# A nanobody against the protease Prp

## The starting design

The starting design is a nanobody (VHH) of 121 residues, modelled against the strands and an adjacent helix of the ribosomal-processing cysteine protease Prp from an unclassified Dehalobacter.

Target sequence: MIKVSVSNNGFSVHGHANFKPYGEDIVCSAVSAITQSIANGLYKFCDASYASHEGLLAVYVSNPDDCCKALLFSLRYGLQQIQKEFPEYLSLTEVWDCA

Starting nanobody: QVQLVESGGGLVQAGGSLRLSCAASGFTIRNHEMRWYRQAPGKEREWVAAISSYGGDAYYADSVKGRFTISRDNAKNTVYLQMNSLKPEDTAVYYCNVDVWENLYDVDDYWGQGTQVTVSA

Structure prediction before any mutation:
Amino acid sequence: MIKVSVSNNGFSVHGHANFKPYGEDIVCSAVSAITQSIANGLYKFCDASYASHEGLLAVYVSNPDDCCKALLFSLRYGLQQIQKEFPEYLSLTEVWDCA
Amino acid sequence: QVQLVESGGGLVQAGGSLRLSCAASGFTIRNHEMRWYRQAPGKEREWVAAISSYGGDAYYADSVKGRFTISRDNAKNTVYLQMNSLKPEDTAVYYCNVDVWENLYDVDDYWGQGTQVTVSA
């Protein structure tokens, strides 16, 4: 299972799968593609930093403006669409309130 | 500390209904995807249902689709599994499950103790 957290201050991806069933391999590829695309947008337009550890990718955004929040919402929307097709393989945690 | 406590299991005849509850503490379920799993004797634990943190989208395994309904009550910090048209093959221990992010880097999954559901022919 791939675990993702998304908020106005960035995102984290955990549980990059090694040697998983075909369905989970497809989910891993889809999540990697969308998270990399959004991370590049965050680096281009936001005050973003990242950390990578074995099986973890995290991107933190300092003082996010509306552009940064729009990128992060787009990530959340794309992950939700992946989850609708593969609900067993993707877990999504979201924190958008009061931030 | 995060804790999940399942209840509502029992013995029921085939075709009957049960409603399971999962009371959560140590976090708010509003921001989290909540999941049900089950494990029958001698089998691997299998995913049953999930409910998203936003929009209340619900997802089901093919074996229970149309018979089971997952729901949440954020005010009570509780998740439910309504099980209708029960079959003997639904006999299992049912577990509530959640992933909780402790910080940017650390995520742990939590499980309840389980509640037994037994469906007699």

Numbering is sequential along each chain and follows no antibody scheme. CDR3 lies across the strands, where its Asp99 and Asp109 pair with target Lys3 and its Trp101 covers the surface around target Ser5. CDR1 reaches target Gln83, Ser91 and Asp97. In CDR2, Tyr54 meets target Trp96 and Tyr59 rests on the end of the helix, while framework Trp47 lies against target Pro87 and Glu88.

All structures and binding effects here are computed, not measured. Each step mutates the working design, the best nanobody so far, and is judged against it.

## The CDR3 tip and the interface rim

Step 1 is Arg30→Met/Leu104→Val/Tyr105→Leu. Arg30 forms a salt bridge with target Asp97, Leu104 bonds through its backbone to target Ser12, and Tyr105 covers target Ala51, Leu56 and Ala58. Affinity is expected to stay about the same, so the mutations are not kept. The salt bridge disappears, but Val104 retains the backbone bond and Leu105 covers a similar patch, suggesting that the charge at position 30 is dispensable.

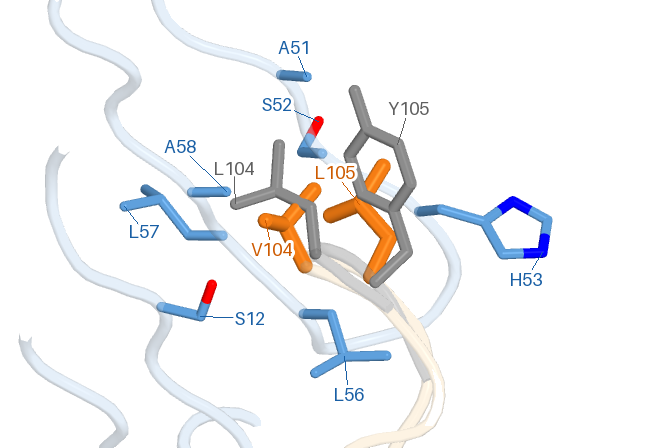
Tyr105→Leu and Leu104→Val near target Ser12, Ala51 and Leu56, with old side chains gray, new ones orange and target residues blue. These views use one predicted model apiece and draw its polar contacts as dashes; the text counts only contacts that most of the models share.

Step 2, Asn31→Ser/Asp57→Asn, changes an asparagine that grazes target Thr93 and Glu94 and an aspartate that hydrogen-bonds to target Gln80. Predicted affinity hardly moves, and the working design stands. Ser31 makes a backbone-to-backbone bond with target Glu94, while Asn57 only brushes target Gln80. The gain and loss may cancel, or both may be minor.

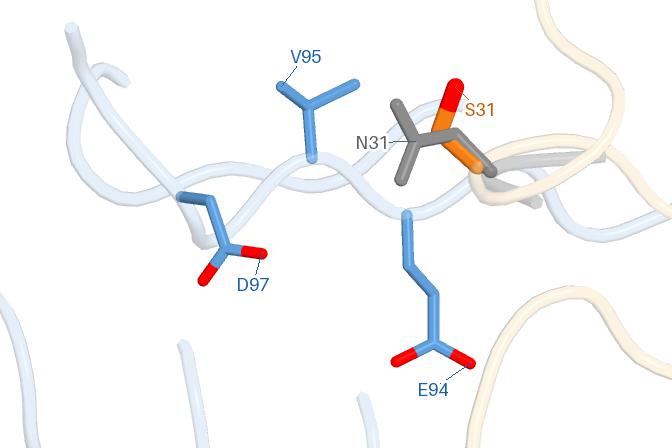
Asn31→Ser beside target Glu94, Val95 and Asp97.

Step 3 applies Tyr54→Pro/Tyr105→Phe. Tyr54 lies against target Glu94 and Trp96, and Tyr105 on the patch around target Leu56. The pair is expected to reduce affinity greatly and is dropped. Phe105 keeps its patch and adds target His53, but Pro54 makes no lasting contact, and Asp57 loses its bond to target Gln80. Proline is the likelier cause, since it removes an aromatic surface and constrains the CDR2 backbone.

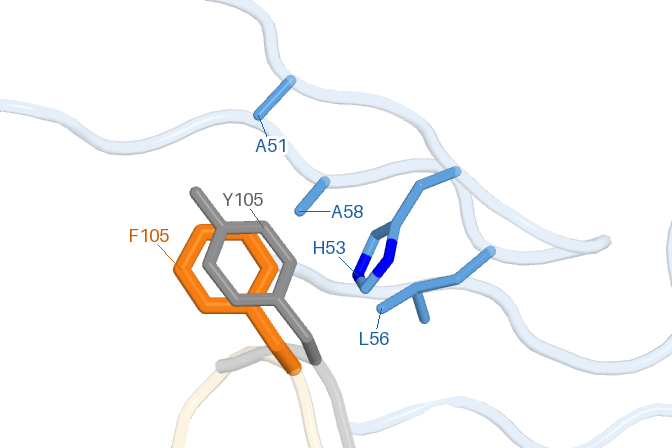
Tyr105→Phe among target Ala51, His53, Leu56 and Ala58.

Step 4 is Ser53→Ala/Asp99→Gly/Leu104→Val. Ser53 lightly touches target Leu92 and Glu94, Asp99 engages target Lys3 and Ser91, and Leu104 meets target Ser12 and Ala58. These mutations are expected to reduce affinity sharply and are discarded. The variant cannot be placed reliably on the target. Val104 is tolerated in step 1, so suspicion falls mainly on the loss of the carboxylate that pairs with target Lys3.

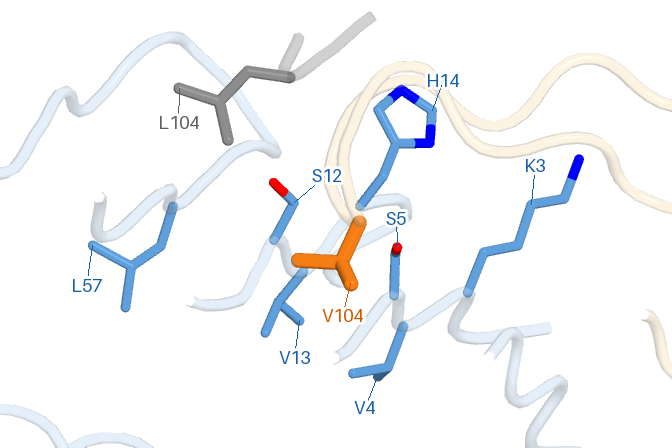
Leu104→Val near target Ser5, Ser12 and His14, with the variant laid onto the earlier design's pose.

## The end of the helix

In step 5, Ser53→Lys/Tyr59→Pro replaces the serine near target Glu94 and the tyrosine lying on target Gln83, Lys84 and Pro87. A large reduction in affinity is expected, and neither mutation is kept. No dependable binding arrangement emerges. Lysine may be too long for position 53, and proline could both uncover the helix end and disturb the nanobody's own strand.

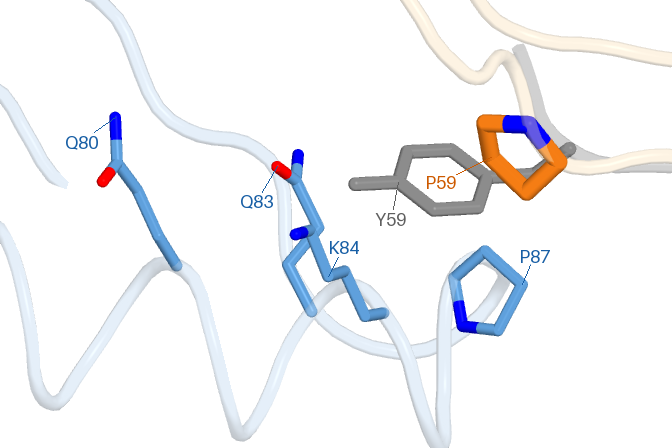
Tyr59→Pro facing target Gln83, Lys84 and Pro87.

Step 6, Arg35→Asn/Tyr59→Met, changes the same tyrosine along with an arginine that contacts target Met1 and hydrogen-bonds to target Ser91. It is expected to reduce affinity greatly and is set aside. The new contacts are uncertain, but asparagine lacks arginine's reach and methionine lacks a flat ring, and either could matter.

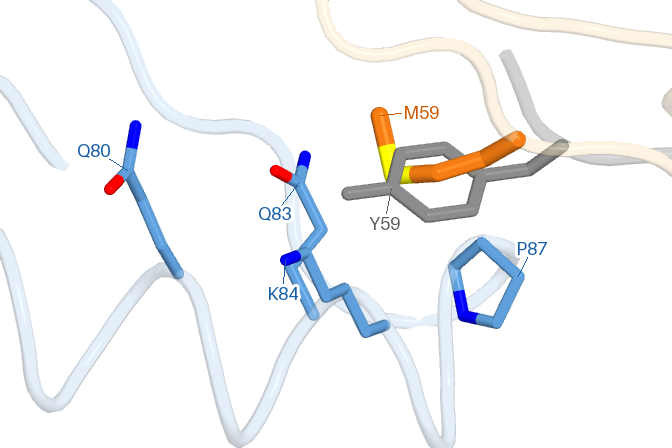
Tyr59→Met facing target Gln83, Lys84 and Pro87.

## The strands beneath CDR3

Step 7 introduces Asn31→His/Trp101→Leu/Val107→Ala. Asn31 sits by target Glu94; Trp101 covers target Lys3, Val4, Ser5, Ser12 and Thr93; and Val107 meets target Lys3 and His14. The set is expected to reduce affinity steeply and is not adopted. The model finds no convincing placement, perhaps because shrinking both CDR3 side chains leaves too little surface against the strands.

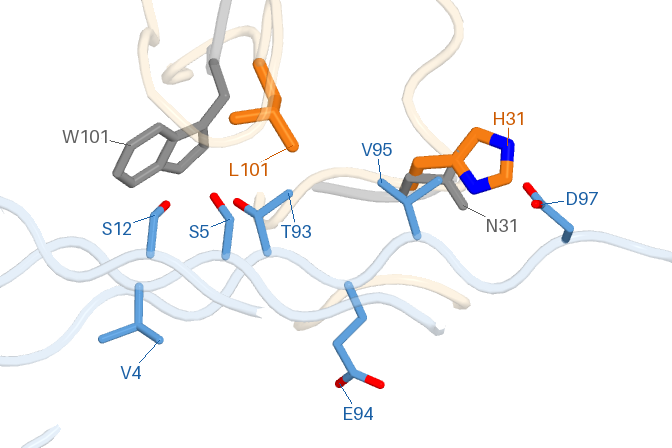
Trp101→Leu and Asn31→His with target Val4, Ser5, Thr93 and Glu94.

Step 8 is Arg30→Lys/Asp99→Glu/Val107→Leu. Arg30 pairs with target Asp97, while Asp99 and Val107 both contact target Lys3. Although each mutation preserves chemical class, together they are expected to reduce affinity greatly, and they are dropped. The bound arrangement is unresolved. Since position 30 tolerates methionine, a plausible reading is that the longer side chains fit poorly around target Lys3.

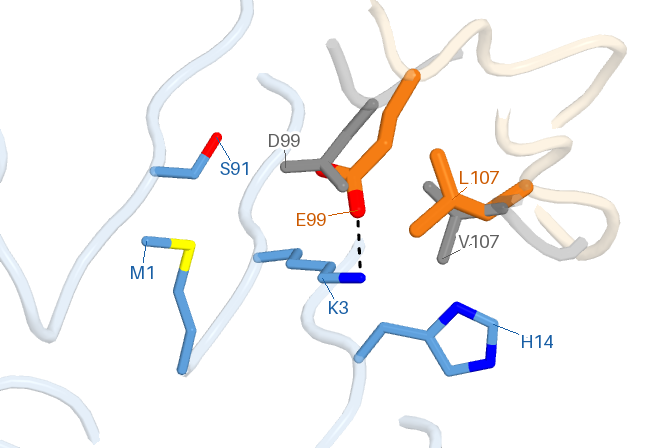
Asp99→Glu and Val107→Leu around target Lys3, His14 and Ser91.

Step 9, Trp101→Phe/Tyr105→Glu, changes the ring over target Val4 and Ser5 and the ring on target Ala51, Leu56 and Ala58. The pair is expected to enhance affinity and enters the working design. Phe101 keeps most of the tryptophan's contacts, exchanging target Ser12 for His14. Glu105 stays against target Leu56 and hydrogen-bonds to target Tyr60. Elsewhere, His32 reaches target Thr93, Glu33 bonds to target Ser91, and Leu104 shifts from target Ala58 to Gly10. A smaller aromatic ring may let the loops settle while glutamate supplies a polar partner, though the two effects cannot be separated.

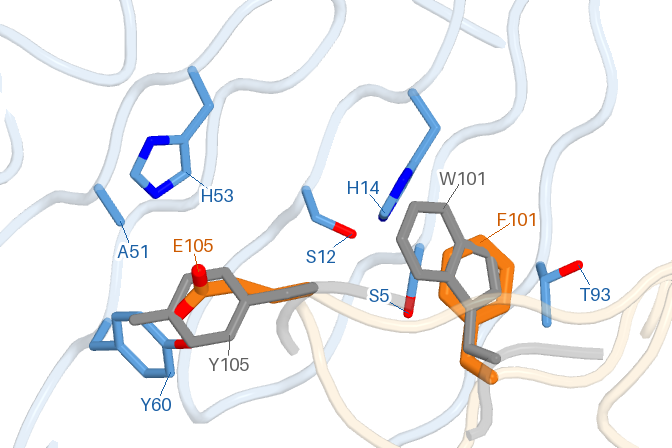
Trp101→Phe and Tyr105→Glu with target Ser5, His14, Tyr60 and Thr93.

## CDR1 and CDR2 between helix and strand

Step 10 applies Asp57→Gln/Tyr59→Ile/Leu104→Asn. Asp57 bonds to target Gln80, Tyr59 covers the helix end, and Leu104 now nestles among target Gly10, Phe11, Ser12 and Tyr60. The mutations are expected to reduce affinity severely and are rejected. No reliable complex shows why, but losing the ring at 59 or putting a polar amide in the leucine's niche could each be costly.

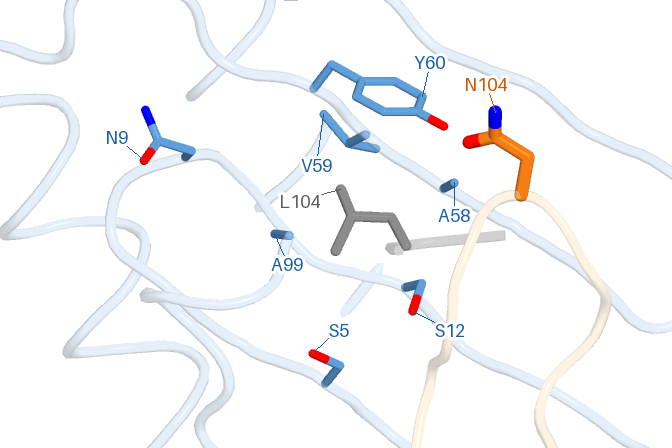
Leu104→Asn near target Ser5, Ser12 and Tyr60, with the variant superimposed on the earlier design's pose.

Step 11 is Asn31→Asp/Arg35→Tyr/Asn103→His. Asn31 shares a backbone bond with target Glu94, Arg35 contacts target Met1 and Ser91, and Asn103 has no regular partner. A large drop in affinity is expected, so the working design is unchanged. The variant's position is uncertain. Asp31 might be repelled by target Glu94, or a rigid tyrosine might not fit where arginine does.

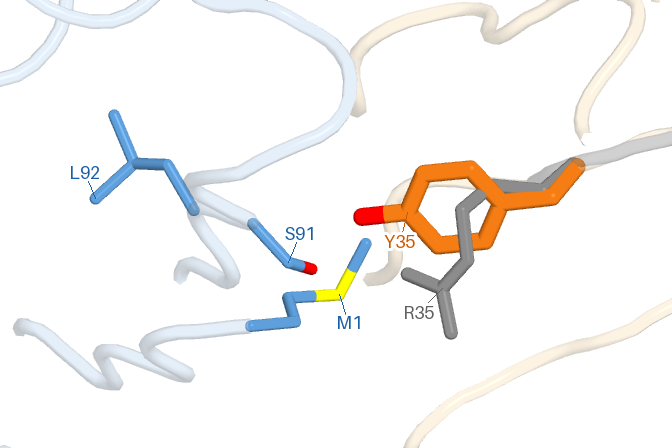
Arg35→Tyr near target Met1, Ser91 and Leu92, with the variant overlaid on the earlier design's pose.

Step 12 makes Glu33→Tyr/Asp106→Tyr/Asp109→Glu. Glu33 hydrogen-bonds to target Gln83 and Ser91, whereas Asp106 and Asp109 only skim target His14 and Lys3, respectively. This combination is expected to enhance affinity, and all three mutations are carried forward. Tyr33 lies against target Gln83, Leu90 and Ser91 and bonds to the backbone of target Pro87. Tyr106 rests on target Lys3 and His14 and bonds to the lysine, while Glu109 remains marginal. Asn103 gains bonds to target Ser5 and Ser7, although Arg35 and Asp57 lose their hydrogen bonds. The tyrosines probably help by burying more surface while still offering a polar hydroxyl.

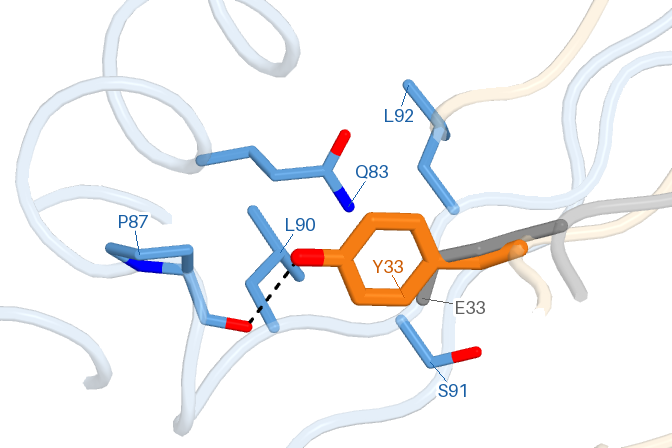
Glu33→Tyr among target Gln83, Pro87, Leu90 and Ser91.

Step 13 is Ser53→Ala/Gly55→Asp/Tyr59→His. Ser53 now bonds to the backbone of target Leu92 and touches target Glu94, Gly55 has no stable contact, and Tyr59 covers target Gln83, Lys84 and Pro87. The set is expected to enhance affinity and joins the working design. Asp55 forms a salt bridge with target Arg76 and a hydrogen bond with target Gln80. Ala53 stays against target Glu94, and His59 keeps a ring on target Lys84 and Pro87. The new charge pair is a plausible contributor, but it is not tested alone.

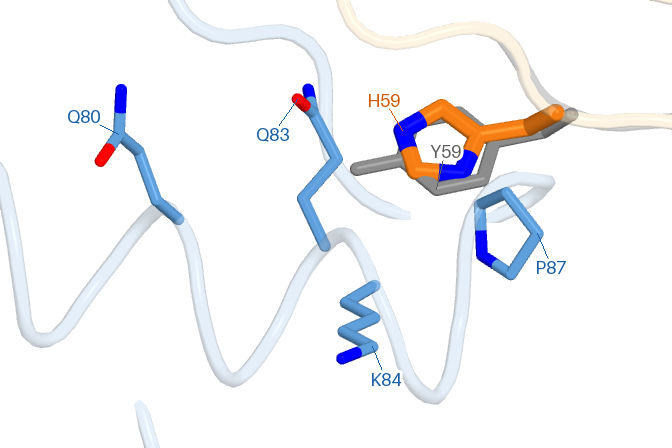
Tyr59→His beside target Gln83, Lys84 and Pro87.

In step 14, Arg35→Asp/Ala53→Gly shortens the side chains that touch target Met1 and Glu94, respectively. It is expected to reduce affinity and is not kept. Asp35 scarcely reaches the methionine, Gly53 loses contact, and Tyr54 no longer bonds to the backbone of target Trp96. Thinner packing and a more flexible CDR2 may both contribute.

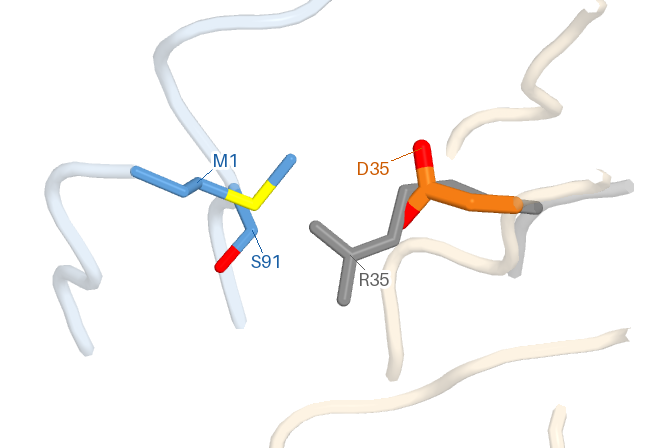
Arg35→Asp beside target Met1 and Ser91.

## The CDR2 and CDR3 flanks

Step 15 introduces Ala53→Asn/Glu105→Leu/Tyr106→His. Ala53 touches target Glu94, Glu105 bonds to target Tyr60, and Tyr106 engages target Lys3 and His14. The mutations are expected to reduce affinity, and the working design stays. Asn53 keeps its contact, but Leu105 and His106 make only glancing ones. Bonds from Asn31, Tyr54 and Asp55 to target Glu94, Trp96 and Arg76 also lapse. Polar losses on both flanks seem to outweigh gains such as a bond from Asp99 to target Ser91.

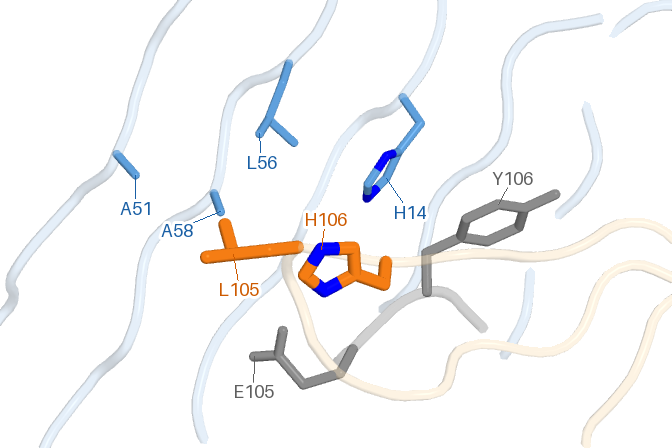
Glu105→Leu and Tyr106→His near target His14, Ala51 and Leu56, with the old binder laid onto the new pose.

Step 16 is Tyr33→Phe/Tyr54→His/Tyr106→Asp. Each tyrosine combines packing with a hydrogen bond, to target Pro87, Trp96 and Lys3, respectively. Replacing them is expected to reduce affinity greatly, and the variant is discarded. It has no trustworthy bound structure. Earlier working designs bind in the model with Asp106, which points tentatively to the missing hydroxyl at 33 or the smaller ring at 54.

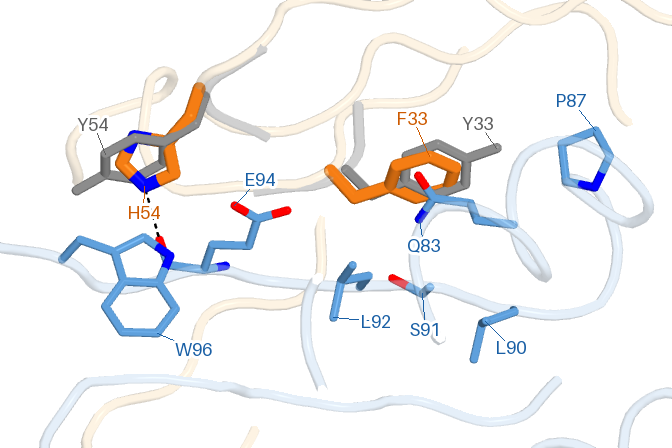
Tyr33→Phe and Tyr54→His with target Gln83, Pro87, Glu94 and Trp96.

Step 17, Asp55→Glu/Tyr106→Ser, alters the aspartate held by target Arg76 and Gln80 and the tyrosine on target Lys3 and His14. Affinity is expected to remain much the same, and the working design is retained. Glu55 has no steady partner, Ser106 only grazes target His14, and Asn103 loses its bonds. New bonds from Ser52 to target Gln83 and from Asp99 to target Ser91 may compensate. Despite their contacts, neither Asp55 nor Tyr106 appears essential.

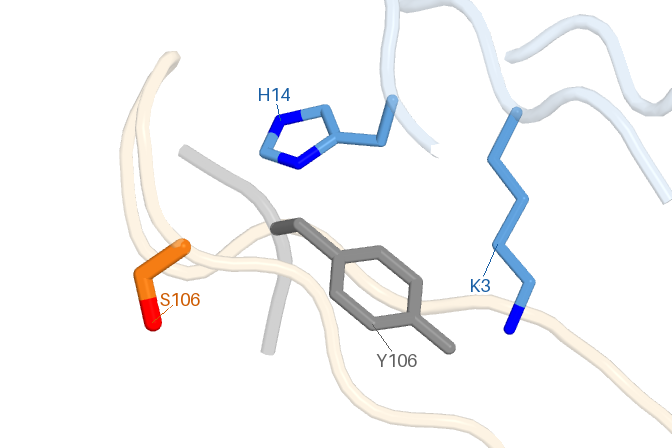
Tyr106→Ser beside target Lys3 and His14.

Step 18 applies Tyr33→Lys/Tyr54→Gln/Asp55→Gln. Tyr33 lies by target Gln83 and Leu90, Tyr54 rests on target Glu94 and Trp96, and Asp55 pairs with target Arg76. The set is expected to reduce affinity sharply and is dropped. Its contacts cannot be assigned with confidence. Because step 17 tolerates losing the salt bridge, exchanging the rings for flexible polar chains is the likelier cause.

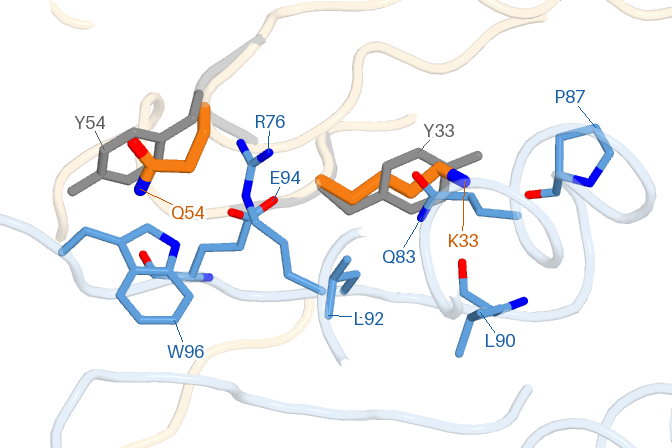
Tyr33→Lys and Tyr54→Gln near target Gln83, Leu90 and Trp96, with the variant placed on the earlier design's pose.

Step 19 is Ser52→Pro/Tyr54→Glu/Asp99→Gly. Ser52 brushes target Gln83, Tyr54 covers target Glu94 and Trp96, and Asp99 pairs with target Lys3. A large reduction in affinity is expected, and the mutations are not adopted. The model settles on no clear complex. Glu54 would bring like charge near target Glu94, Gly99 cannot form the salt bridge, and proline may distort CDR2.

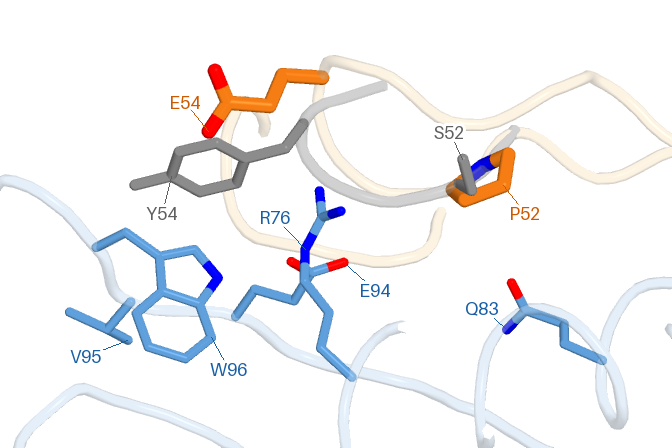
Tyr54→Glu and Ser52→Pro near target Gln83, Glu94 and Trp96, with the variant laid onto the earlier design's pose.

## The whole interface

The best design is the one from step 13, which is expected to bind far more strongly than the start. It carries Glu33→Tyr/Ser53→Ala/Gly55→Asp/Tyr59→His/Trp101→Phe/Tyr105→Glu/Asp106→Tyr/Asp109→Glu, and its interface is predicted with confidence.

Final nanobody: QVQLVESGGGLVQAGGSLRLSCAASGFTIRNHYMRWYRQAPGKEREWVAAISAYDGDAHYADSVKGRFTISRDNAKNTVYLQMNSLKPEDTAVYYCNVDVFENLEYVDEYWGQGTQVTVSA

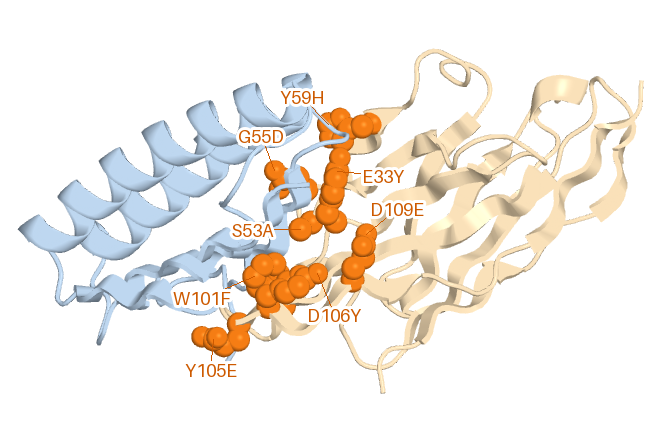
The final complex, with the target pale blue, the binder pale orange and side chains that differ from the start as orange spheres.

Because mutations come in groups, preferences at single positions are inferences. The predictions favor a binder that spreads rings across this surface: Tyr33 by target Gln83 and Pro87, Tyr54 on target Glu94 and Trp96, Phe101 over the strands, and Trp47 with histidine or tyrosine at 59 around target Pro87. They also favor Asp99 against target Lys3, Arg35 by target Met1, a small alanine or serine at 53, and an aliphatic residue at 104. Glu105, Asp55 and Tyr106 offer polar partners for target Tyr60, Arg76 and Lys3, but these positions appear more forgiving.

The predictions disfavor combinations that replace Tyr54, Arg35 or Asp99, even with glutamate at 99, or that put proline in CDR2. They also weigh against nonaromatic residues at 59 and 101, and against glycine or larger side chains at 53.